# Recognition of a Halteria grandinella phosphatase by a minibinder

A cysteine in the phosphate-binding loop, the usual catalytic nucleophile of this enzyme family, marked the site chosen on a protein-tyrosine-phosphatase from Halteria grandinella.

Target sequence: MKAEAVLIVSDECEPVFTDGSIEYKQVEIMDEEGEDVKGLFRDCIQFIDRVVQKEGKTILVHCAAGVSRSASVVIAYIMFSRKIPLKEAHAFVLEKSPCIKPNTSFMKQLQVFEDELTKEGHYI

Starting 76-residue minibinder: SSSLSPLSFSLEKDENGEKILSEEDKEKLREFLKIFLPDLEFIDSVVEGVDPNFHFFFIFFKYKGKNSFGVIIKNQ

Every structure and binding effect described here came from computation, not experiment. Each candidate carried binder mutations and was compared with the parent sequence, the best design up to that point.

## 1. D51S, N53H, G70Q and I73V

Binder D51 rested against target R82, while I73 packed on target V52, I59 and Y77. N53 and G70 grazed the target.

Predicted affinity decreased sharply, and no reliable pose emerged. Smaller side chains at 51 and 73 or crowding at 70 could have contributed. The starting design remained the parent sequence.

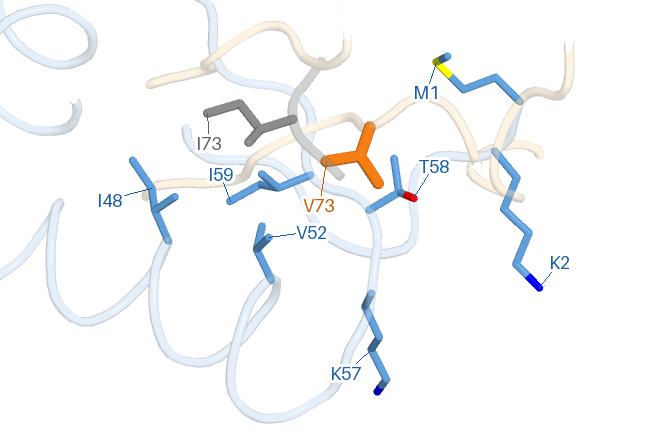
I73V overlaid on the earlier pose near target V52 and I59, with the old side chain gray, the new one orange and target residues blue. Dashes in these pictures mark polar contacts in a single prediction; only those that persist from model to model count as bonds in the text.

## 2. I35N, F58E, N67L and I73W

Binder F58 lay on target F92, V93 and K96, and I73 on V52, I59 and Y77. I35 brushed target V16, and N67 hydrogen-bonded to target G66 through the backbone.

The candidate ranked far lower and was dropped. E58 hydrogen-bonded to target S97 but left F92 and V93, while W73 reached I48, V61 and V74 but lost V52. The polar bonds may have compensated poorly for lost aromatic packing.

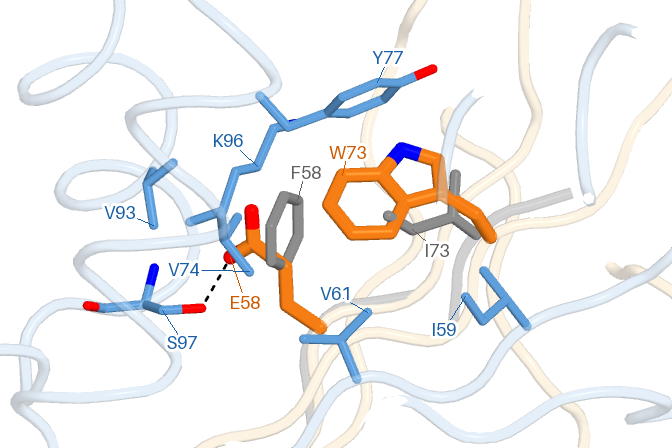
I73W and F58E among target I59, Y77, V93 and S97.

## 3. N16K and S45R

Neither binder N16 nor S45 touched the target consistently.

The pair was predicted to diminish binding greatly and was discarded. No dependable pose was found, and the original contacts offered no explanation.

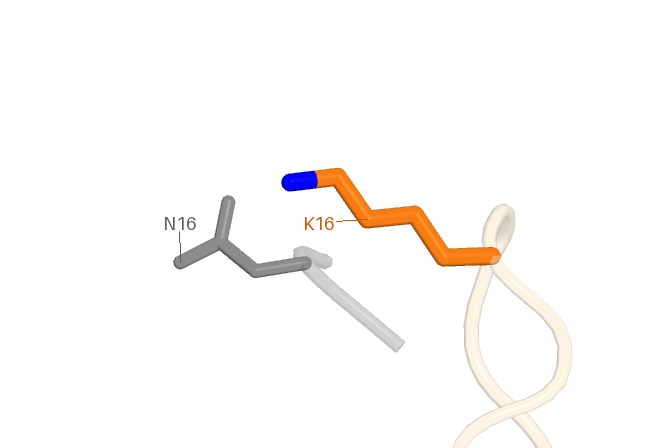
N16K overlaid on the earlier pose, with no target residue close enough to draw.

## 4. L7I, I35K, S45R and F54G

Binder F54 covered target V52, Q53, Y77 and S81. L7 held target M1, I35 skimmed V16, and S45 had no lasting partner.

Predicted affinity increased, making this the parent sequence. I7 kept M1, K35 packed on target F17, and R45 and G54 made no stable contact. Binder N53 gained hydrogen bonds to target Q53 and S81, and binder F56 reached target Y77. Removing the ring may have let its neighbours settle closer, although no mutation was tested alone.

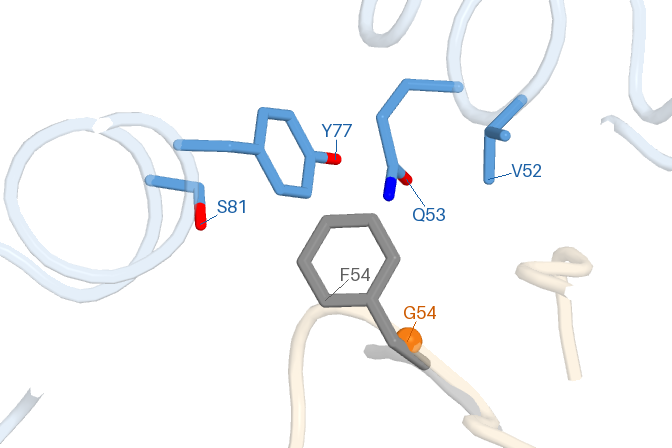
F54G beside target V52, Q53, Y77 and S81.

## 5. S2A, S5F, F61W and F69W

Binder F69 occupied a pocket lined by target V67, S70, A71, V74, V93, S97, C99 and I100. S2 touched target S21, S5 grazed M1 and K2, and F61 grazed A64.

This was a poorer predicted binder and was set aside. W69 stayed in the pocket and hydrogen-bonded to target S97, but lost its backbone bond to S70. W61 gained target H62, while A2 and F5 found no steady partner. The larger indole at 69 perhaps fitted less comfortably.

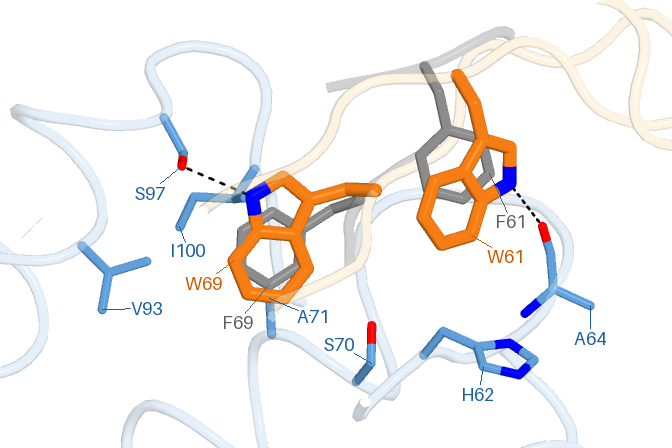
F69W and F61W near target H62, A64, S70 and S97.

## 6. S68I and F69L

Binder S68 packed on target A65 and hydrogen-bonded to the G66 backbone, next to the pocket-filling F69.

The candidate ranked much worse and was not kept. Both positions lost their bonds to target G66, and L69 packed only on A71 and I100. Isoleucine lacks serine's hydroxyl, and leucine probably underfilled the pocket.

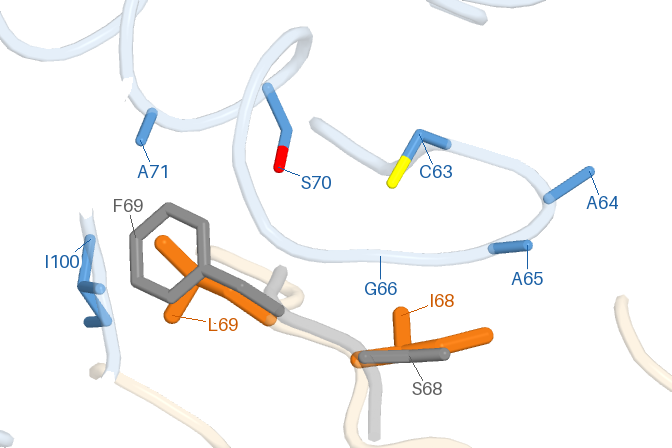
F69L and S68I near target A65, G66, A71 and I100.

## 7. P6I, F9M, F69R and K74V

Binder P6 and F9 lay by target M1, F69 in its pocket, and K74 on target T58.

Predicted affinity fell steeply, so the parent sequence stood. R69 contacted target A65, G66, V67 and C99 but abandoned A71, V93 and I100, plausibly because a charge suited that largely nonpolar recess poorly. Binder I7 also lost its backbone bond to target M1.

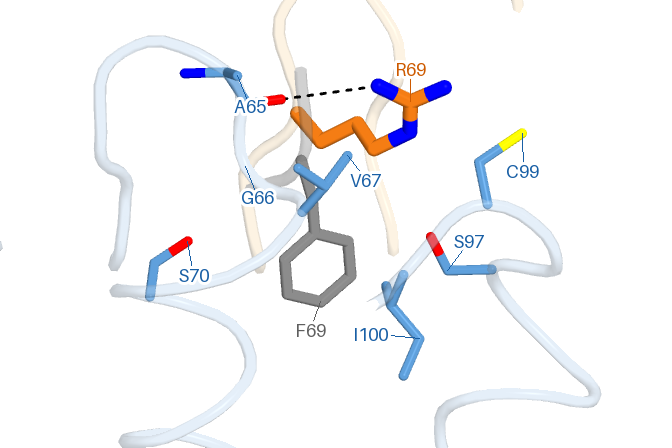
F69R near target A65, G66, V67 and C99.

## 8. F57Y and N67P

Binder F57 touched target M1, and N67 now only skirted target G66 and V67.

The ranking was essentially unchanged, as was the parent sequence. Y57 let go of M1 and P67 remained marginal, suggesting that neither side chain contributed much.

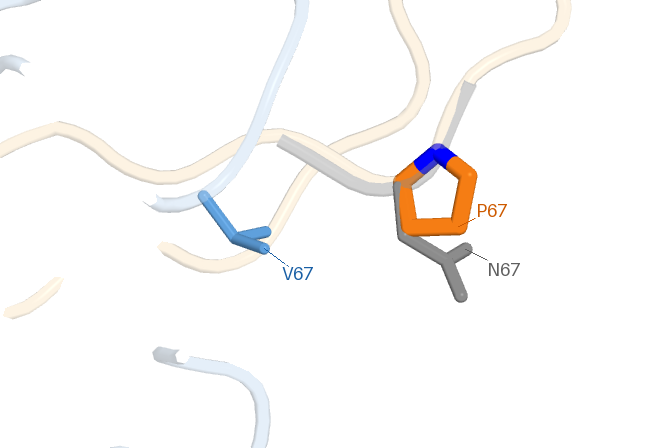
N67P beside target V67.

## 9. F32Y and N75K

Binder F32 packed on target K2 and A3. N75 hydrogen-bonded to target Q53 and the V52 backbone.

These mutations were predicted to boost binding and entered the parent sequence. Y32 packed on target M1 and A3 and hydrogen-bonded to the A3 backbone, while K75 bonded to the Q53 backbone. Tyrosine may have helped by adding a hydroxyl without sacrificing the ring, but the two effects were not separated.

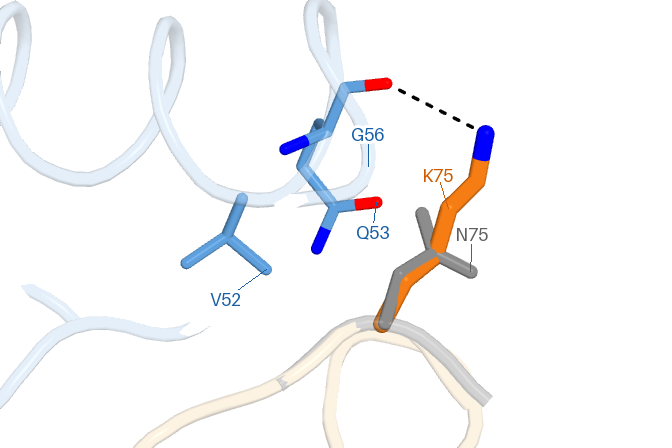
N75K near target V52, Q53 and G56.

## 10. I7L, Y32F, F60E and Y63D

Binder I7 and Y32 hydrogen-bonded to target M1 and A3, respectively. F60 rested on target C99, and Y63 on A64 and A65.

The candidate ranked lower and was rejected. E60 and D63 bonded to the backbones of target C99 and A65, but the bonds to M1 and A3 disappeared. A looser hold on the target's N-terminus was one possible cause.

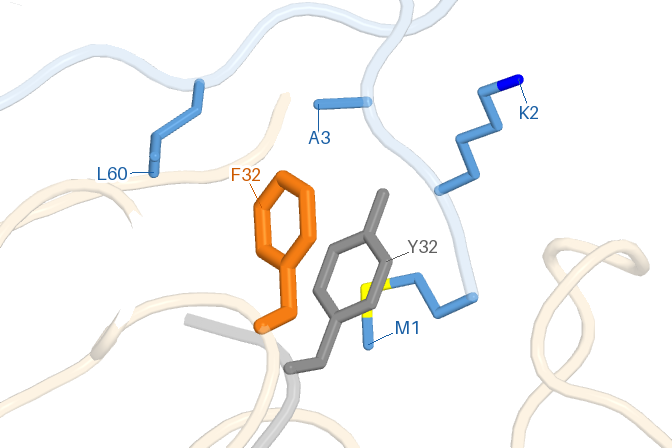
Y32F near target M1, K2, A3 and L60.

## 11. K35Q and F60E

Binder K35 lay against target F17, and F60 against C99.

Predicted affinity held about level, and the parent sequence was retained. Q35 kept F17, while E60 touched target S97 and again bonded to the C99 backbone. Position 60 apparently did not require a ring.

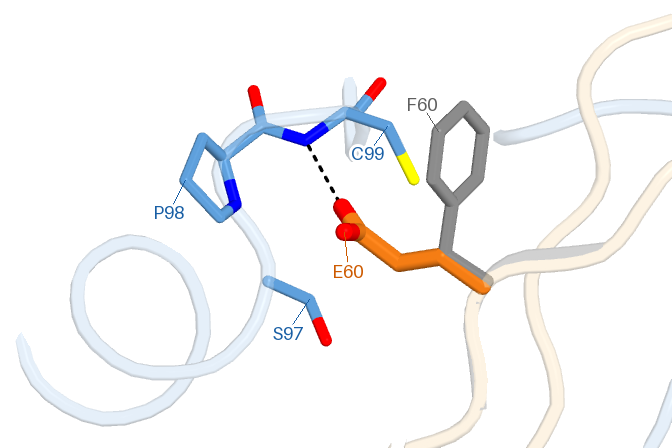
F60E beside target S97, P98 and C99.

## 12. E18Q, F58L, F69L and K75S

Binder E18 formed a salt bridge with target K96, close to the like-charged E95. F58 and F69 both packed on target V93, and K75 bonded to target Q53.

The result was a poorer predicted binder, which was not pursued. L58 kept only target V93, and L69 packed only on V67 and A71. The salt bridge and the Q53 bond also vanished. Leucines probably covered this surface less fully than flat rings.

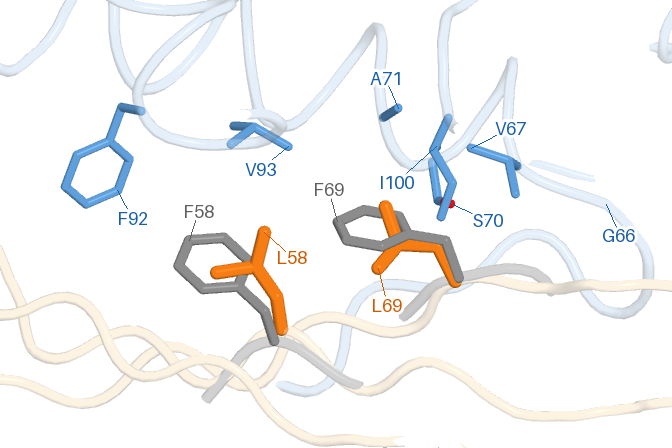
F69L and F58L near target V67, A71, F92 and V93.

## 13. G54I and F60E

Binder G54 scarcely reached target Q53, and F60 sat on C99.

The candidate ranked about equally and did not replace the parent sequence. E60 behaved as before. I54 packed on target Q53 and Y77, but binder N53 lost its bond to Q53 and its packing on S81, so gains and losses may have cancelled.

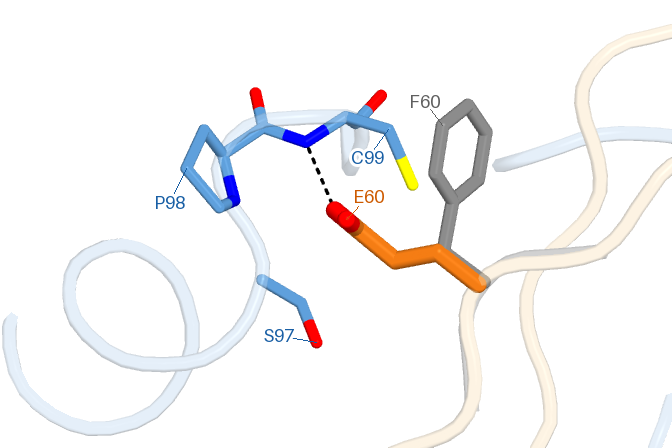
F60E next to target S97, P98 and C99.

## 14. E18D, L33F, F69K and K75R

Binder E18 paired with target K96, L33 packed on L60, F69 filled the pocket, and K75 bonded to Q53.

A large decrease in predicted affinity left the parent sequence in place. F33 and R75 preserved their contacts, but D18 lost its partner and K69 made only glancing contact. As with arginine, the likely difficulty was placing a charge in a nonpolar pocket.

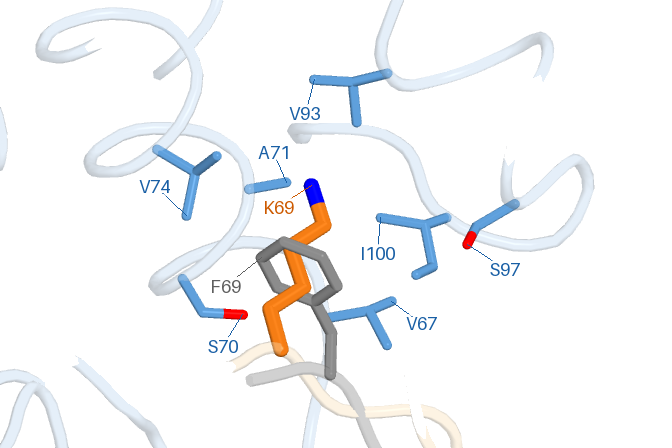
F69K near target V67, A71, V93 and I100.

## 15. E18N and K35Q

Binder E18 bridged to target K96, and K35 leaned on F17.

Predicted binding barely moved, and neither mutation was adopted. Q35 retained F17, and N18 hydrogen-bonded to K96. Losing the salt bridge may have been offset by relieving repulsion from target E95.

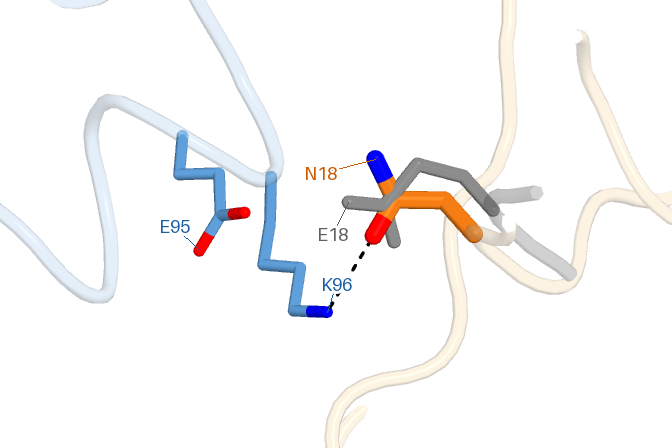
E18N near target E95 and K96.

## 16. E18D, Y32F, K35S and V71I

Binder E18, Y32 and K35 engaged target K96, A3 and F17, respectively. V71 paired with the target V61 backbone and packed on V61 and V74.

This candidate ranked worse and was passed over. D18, S35 and I71 kept their partners, but F32 lost the bond to A3, and binder I7 lost its bond to M1. The same losses in candidate 10 suggested, without proving, that this anchorage mattered.

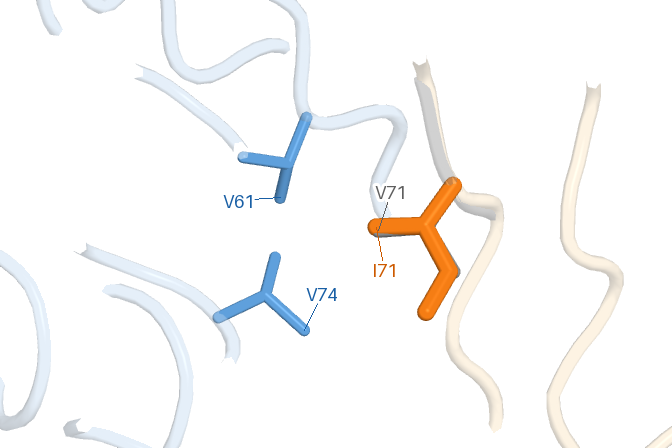
V71I against target V61 and V74.

## The preferences of the site

Candidate 9 was the best design overall, carrying L7I, F32Y, I35K, S45R, F54G and N75K. It ranked far higher than the starting design, with a confidently predicted interface.

Final sequence: SSSLSPISFSLEKDENGEKILSEEDKEKLREYLKKFLPDLEFIDRVVEGVDPNGHFFFIFFKYKGKNSFGVIIKKQ

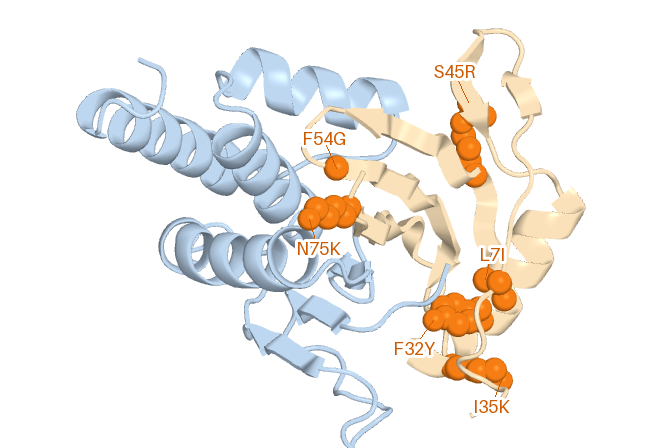
The final complex, with the target pale blue, the binder pale orange and side chains differing from the start as orange spheres.

The predictions favored a binder strand whose backbone bonded to target G66, V61 and I59 through F69, V71 and I73, with binder S68 adding a bond to G66. Phenylalanine at 69 suited the pocket around target A71, V93 and I100. Binder F56 and F58 covered the helical surface around target F92, while L33 and F36 packed on target L60.

At the edges, the favored design had Y32 and I7 hydrogen-bonding to the target's N-terminus, K75 reaching target Q53, and glycine at 54. Binder positions 18, 35, 54, 57, 60 and 67 tolerated some variation.

Every candidate that replaced F69, F58, I73 or Y32 ranked lower, though always with other mutations present. The predictions argued most consistently against replacing F69, especially with a charged residue, and favored keeping aromatic packing over the target's nonpolar core.